Researcher: A tryptophan just ahead of the last strand marks this site on a fungal 5-hydroxyisourate hydrolase.

The target sequence is: MSAPARPFITCHVLETVSGRPAPDMRVTLSLLSPKRSNLSSPTTFTATTNSDGRVTAWQSTNDSGTSDLKSDEQMNWSLVFATEEFYGKGKTFWPEVELKFCTDKDERHYHVPLLLGPWSYTTYRGS

The starting minibinder is: QRYPNIEFVLRPRGEPFVLSPDRNILDTVLPPGITEEQLRETFRGIEAFLRYRPDATIIIRRLQ

Backbone model:
Amino acid sequence: MSAPARPFITCHVLETVSGRPAPDMRVTLSLLSPKRSNLSSPTTFTATTNSDGRVTAWQSTNDSGTSDLKSDEQMNWSLVFATEEFYGKGKTFWPEVELKFCTDKDERHYHVPLLLGPWSYTTYRGS
Amino acid sequence: QRYPNIEFVLRPRGEPFVLSPDRNILDTVLPPGITEEQLRETFRGIEAFLRYRPDATIIIRRLQ
């Protein structure tokens, strides 16, 4: 089995109180626009962060990763992190964290770090 | 001044958060009613990041 290519979108969760990665967090990636006229995949992809708090591969029913995602248009995406699942009920303000972003057709990769605390979060476009 | 590039934004009305494509912009989101202790904890993290990226622009978004 060959090593998979890096997907077009990756993310990373660091838990700021512990200073450690946030493993085993469910993450949902959705293509919000444009409409799927020339894509064969569903609009939603799922993953769980690994032991380093990273998502390096996505699951869908039609494809795996970024090799099948192409468009002549800018794309609008949503990442949803299952933060209450991770922290436990009553342990965070965030039932979930949603980050929306737009991708440029000329870019090859987007990395989205999330610095997550129970009462605040910080994000930026990484590399 | 210690934080020359910090900007406070007092919330959008139900507007979804949209990540900036500018890698120099750091977005921090705070809940309504954040306590003083939680706020101090948040600023410690911002200070640590600014030692790494001193020219970053920090946008602090306080939810209403």

How do they meet?

Modeller: All structures and binding outcomes here are computed, and none is measured. The binder ends at position 64, so higher numbers belong to the target. Its second strand pairs with the target's Y121 and T123, a loop hydrogen-bonds to the backbone of K100, and P31 rests against F93, W94 and that tryptophan, W119. Each variant is built on the incumbent, the best design so far, and compared with it.

Researcher: Does P to W at position 21 weaken the interaction?

Modeller: Yes, the prediction is far weaker. P21, in a binder loop, only grazes R125, and with tryptophan there is no reliable pose. Proline may hold the loop's shape, or the large ring may not fit. The starting design stays.

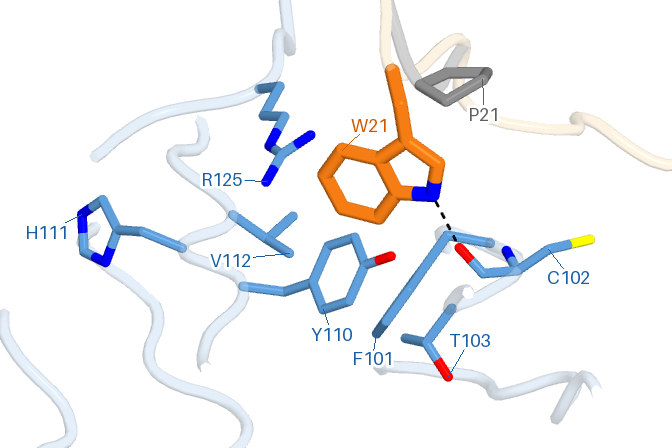
P to W at position 21 near target Y110, V112 and R125, with the old side chain gray, the new one orange and target residues blue. Throughout, dashed lines are the polar contacts of just the one model drawn; the text counts only contacts that most of the models share.

Researcher: Evaluate L to D at position 19, D to T at 27 and Q to V at 38 together.

Modeller: Predicted affinity falls sharply, and the complex has no dependable pose. In the incumbent, L19 sits against F101, V112 and T123 to R125, D27 pairs with T123, and Q38 leans on W119. A carboxylate in that largely hydrophobic pocket is a plausible culprit, but the swaps cannot be separated.

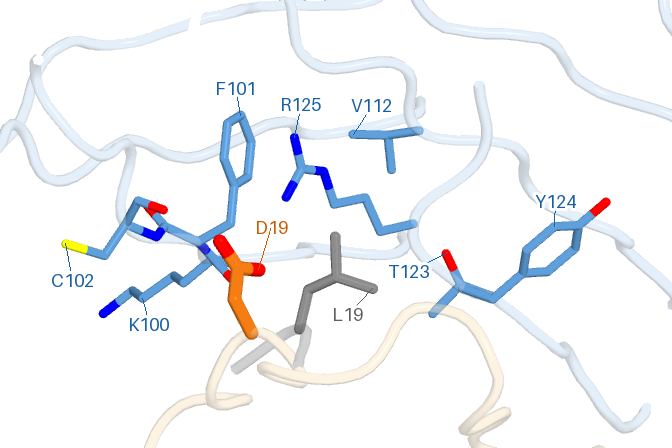
L to D at position 19, laid onto the earlier pose, with target F101, V112, T123 and Y124.

Researcher: Is the variant with F to H at position 17, D to Y at 27 and P to V at 31 a poorer binder?

Modeller: Yes, it is predicted to be poorer. F17 lies against L99 and T123, D27 pairs with T123, and P31 meets the target's aromatic cluster. With the variant's placement uncertain, I cannot say which change matters.

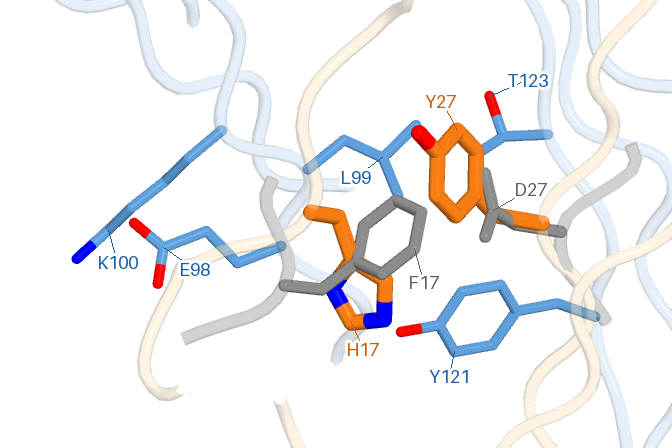
F to H at position 17 and D to Y at 27, with target L99, K100 and T123.

Researcher: Classify the effect on binding of R to N at position 23.

Modeller: Greatly decreased, in the model. R23 looks awkward beside the like charge of R125, yet it lies against that residue and hydrogen-bonds to the backbone of G126. Asparagine gives no trustworthy pose, perhaps because it is too short for either job.

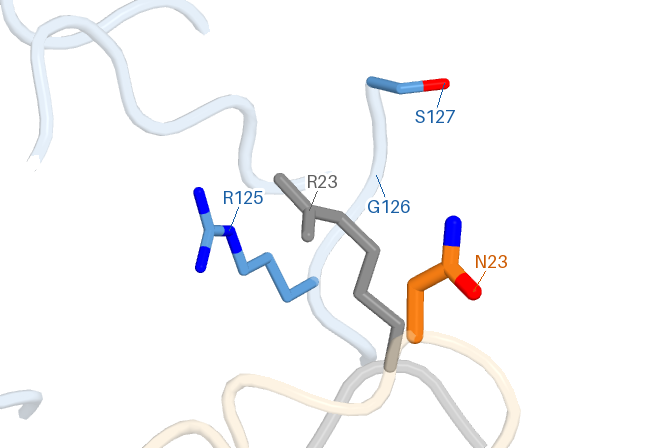
R to N at position 23, with target R125, G126 and S127.

Researcher: Does binding survive I to M at position 25 intact?

Modeller: No, it is predicted to weaken. Both residues only brush T123 and Y124, so the contacts don't explain it. Isoleucine's preference for strands may help support the binder's second strand.

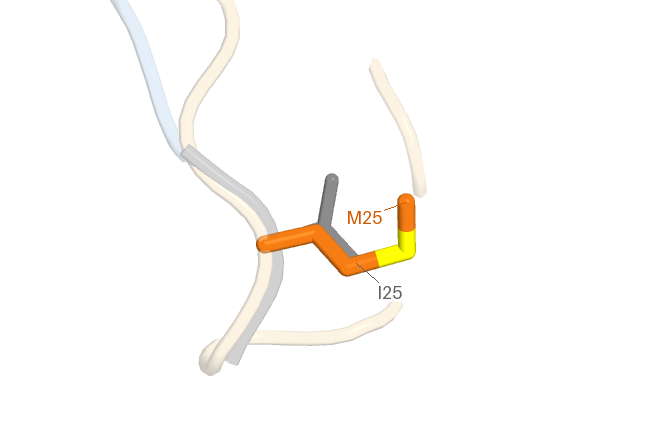
I to M at position 25, with no target residue close enough to draw.

Researcher: Does F to V at position 17 weaken the interaction?

Modeller: No, the modelled interaction tightens. V17 gives up phenylalanine's contact with L99 and T123 and touches Y121 instead. It keeps the backbone bond to K100 and adds another to E98, while L19 gains L99 and loses R125. The smaller, branched residue may let the loop pair more closely with the target strand. This becomes the incumbent.

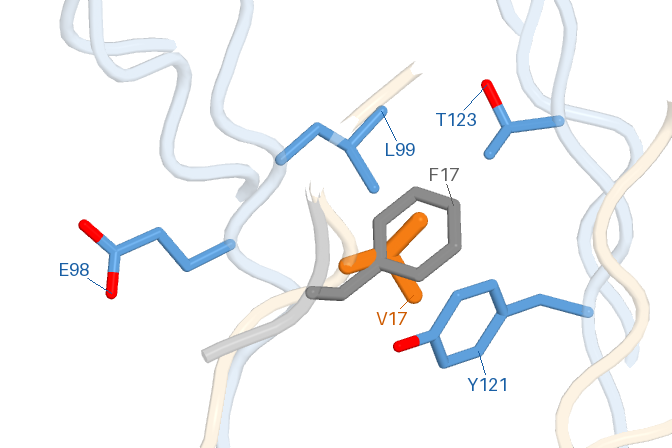
F to V at position 17, with target E98, L99, Y121 and T123.

Researcher: Evaluate T to I at position 42.

Modeller: Computed affinity drops steeply. T42, on the binder's helix, hydrogen-bonds to S120. Isoleucine has no hydroxyl to offer, which may be why the variant finds no convincing pose.

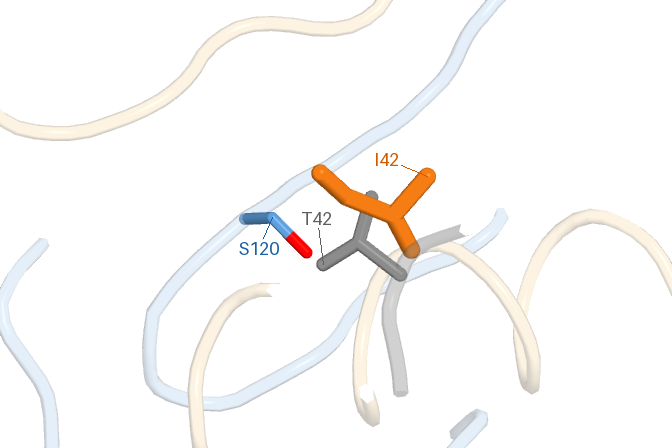
T to I at position 42, with target S120.

Researcher: Is the variant with I to L at position 46 a poorer binder?

Modeller: No, it is predicted to be better. I46 has no lasting contact with the target, whereas L46 reaches T122, and F49, a helical turn away, gains L115. Leucine branches farther from the backbone and suits helices, so it may seat this face better. The new incumbent carries V17 and L46.

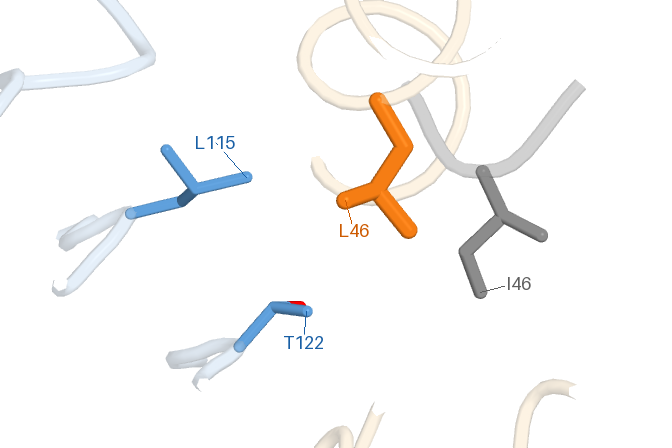
I to L at position 46, with target L115 and T122.

Researcher: Classify the effect of R to K at position 13.

Modeller: Essentially unchanged, by prediction. This loop arginine just skims F93, and lysine keeps the charge while making no regular contact. Little seems to be at stake, and R13 stays.

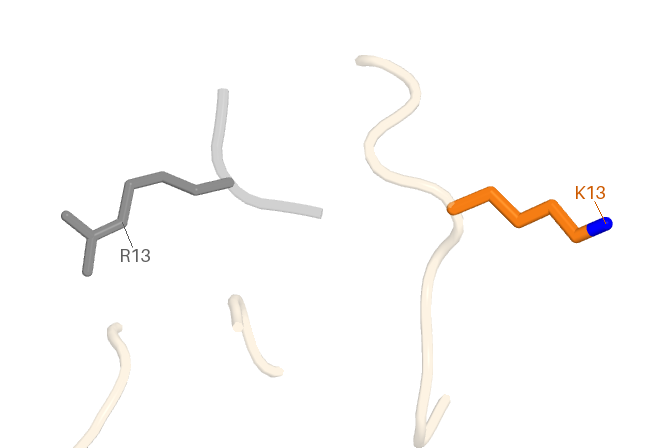
R to K at position 13, with the old binder laid onto the new pose and no target residue near enough to draw.

Researcher: Does binding survive V to W at position 29, P to I at 32 and E to M at 41 intact?

Modeller: No, modelled binding weakens greatly. W29 keeps its pairing with Y121 but leaves W94 for L99 and T123. I32 loses proline's contact with F93, and M41 reaches W119. The binder's loop also shifts: V17 loses Y121, and L19 trades L99 for Y110. The new contacts may not repay the disturbance around the aromatic cluster, though no single swap can be blamed.

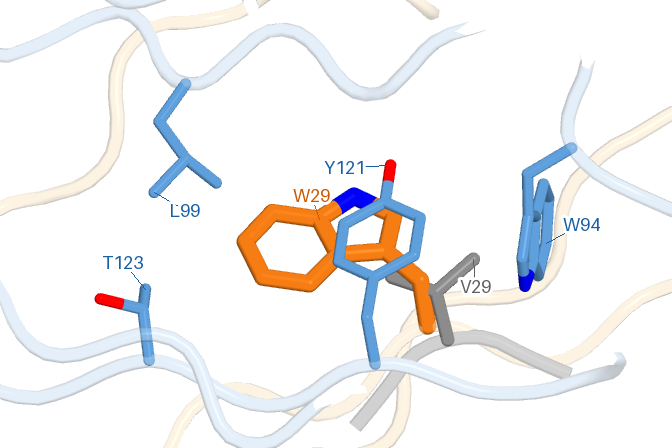
V to W at position 29, with target W94, L99, Y121 and T123.

Researcher: Do L to I at position 19, L to I at 26 and D to L at 27 weaken the interaction?

Modeller: No, it is predicted to tighten. I19 stays in the pocket, exchanging F101 for R125. I26 keeps Y124 but lets go of T122, and L27 makes the same backbone bond to T123 as aspartate. Nearby, V17 moves from Y121 to L99 and V18 gains K100. Strand-favoring isoleucines or the removal of a charge could help, but the credit belongs to the set. All three swaps join the incumbent.

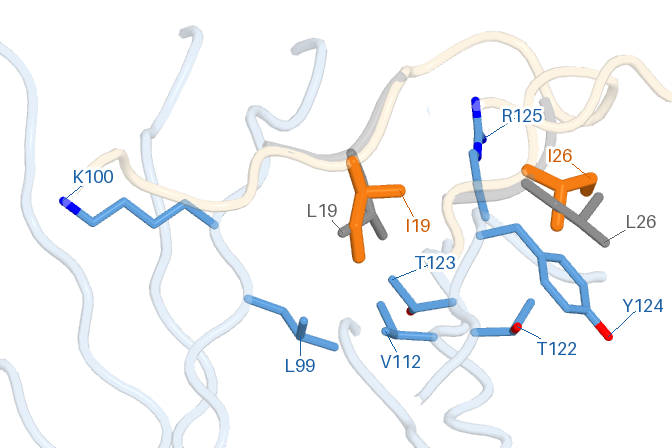
L to I at positions 19 and 26, with target L99, V112, T123 and Y124.

Researcher: Evaluate Q to R at position 38.

Modeller: There is no discernible effect on predicted affinity. Both long side chains lie against W119. Arginine can interact favorably with an aromatic ring, but no advantage shows here, so Q38 remains.

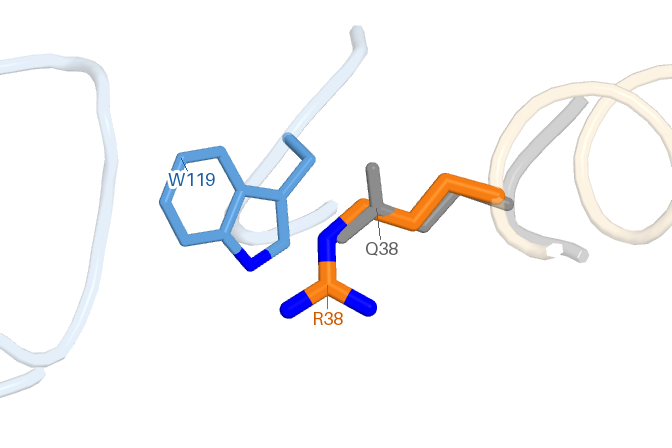
Q to R at position 38, with target W119.

Researcher: Is the variant with I to T at position 26 a poorer binder?

Modeller: Yes, far poorer in the prediction. Threonine still touches Y124, and V17 and I19 even regain Y121 and F101, so the contacts alone don't account for it. Leucine and isoleucine both serve here, which suggests that a smaller, polar residue covers the tyrosine poorly.

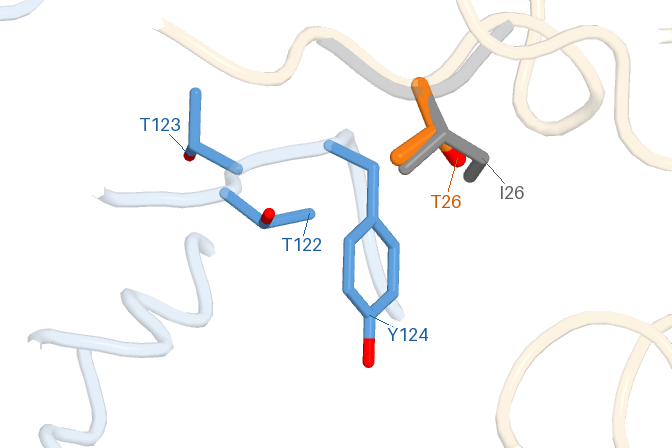
I to T at position 26, with target T122, T123 and Y124.

Researcher: Classify the effect of T to I at position 42 on the present incumbent.

Modeller: Sharply decreased again, as modelled. This time there is a pose, with I42 pressed against S120 but without the hydrogen bond. That strengthens the inference that the hydroxyl matters, and T42 stays.

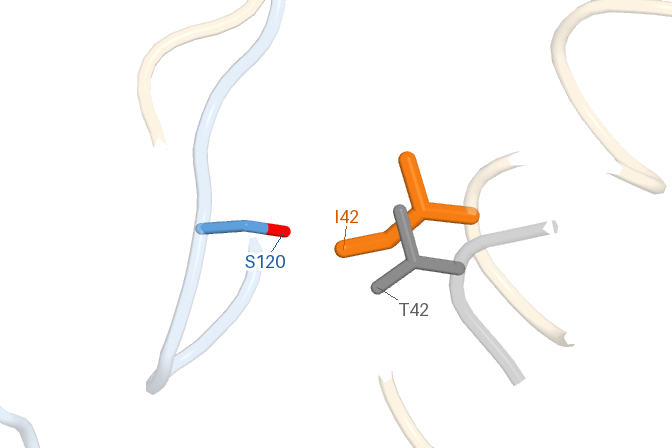
T to I at position 42, beside target S120.

Researcher: Does binding survive F to L at position 49 intact?

Modeller: Yes, it is predicted to be about the same. F49 rests on Y124, while leucine only brushes L115 and T122. The aromatic contact appears dispensable, but leucine brings no gain, so the incumbent holds.

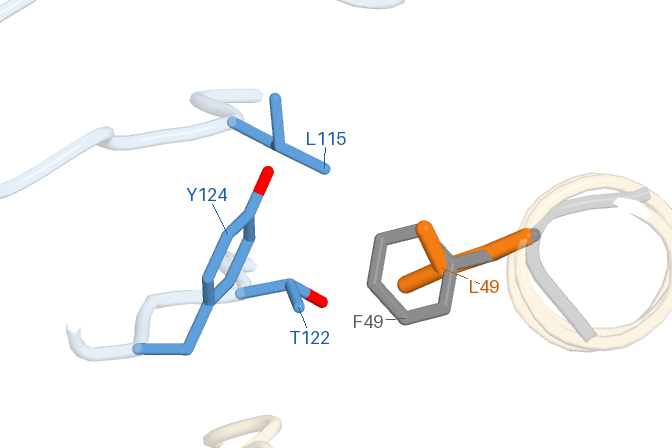
F to L at position 49, with target L115, T122 and Y124.

Researcher: Does P to Y at position 21 weaken the interaction?

Modeller: Yes, the predicted loss is large. In the incumbent, the backbone of P21 hydrogen-bonds to R125. Tyrosine, like tryptophan earlier, leaves no reliable pose. Either lost rigidity or added bulk would fit both results.

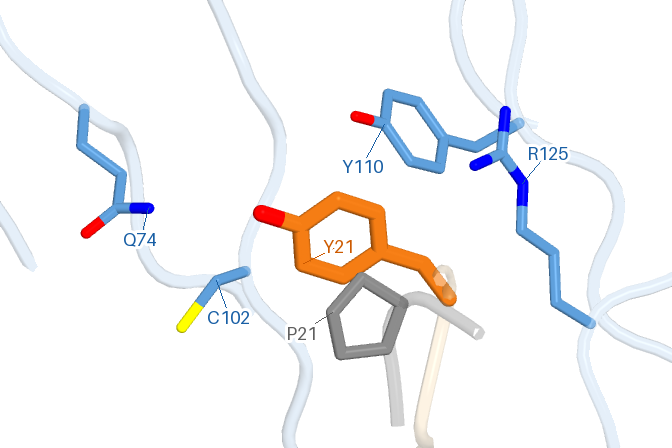
P to Y at position 21, with target C102, Y110 and R125.

Researcher: Which design comes out best?

Modeller: The one carrying V17, I19, I26, L27 and L46. It is predicted to bind far better than the start, with a confidently modelled interface.

Its sequence is: QRYPNIEFVLRPRGEPVVISPDRNIILTVLPPGITEEQLRETFRGLEAFLRYRPDATIIIRRLQ

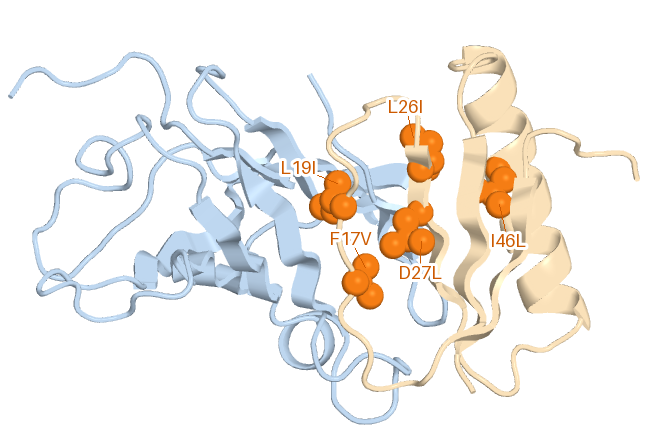
The final complex, with the target pale blue, the binder pale orange and side chains that differ from the start as orange spheres.

Researcher: What does this target want from a binder?

Modeller: The predictions favor backbone pairing with two target strands: binder positions 17 and 19 with K100, and 27 and 29 with T123 and Y121. Around that frame they favor compact hydrophobic side chains: valine at 17, isoleucine or leucine at 19 beside L99 and V112, and the same at 26 against Y124. The best design also keeps V29, P31 and P32 against the cluster of F93, W94 and W119, although these are only altered in combination. Isoleucine is preferred to methionine at 25, and leucine to isoleucine at 46, though L46's contact with T122 does not persist in the final model.

The favored polar contacts are a hydroxyl at 42 for S120 and a long arginine at 23 reaching G126, despite the neighboring positive charge. Positions 13, 38 and 49 tolerate the swaps tried. The predictions argue against large aromatics in place of P21, a short side chain at 23, a small polar one at 26, isoleucine at 42 and, less certainly, a charge at 19.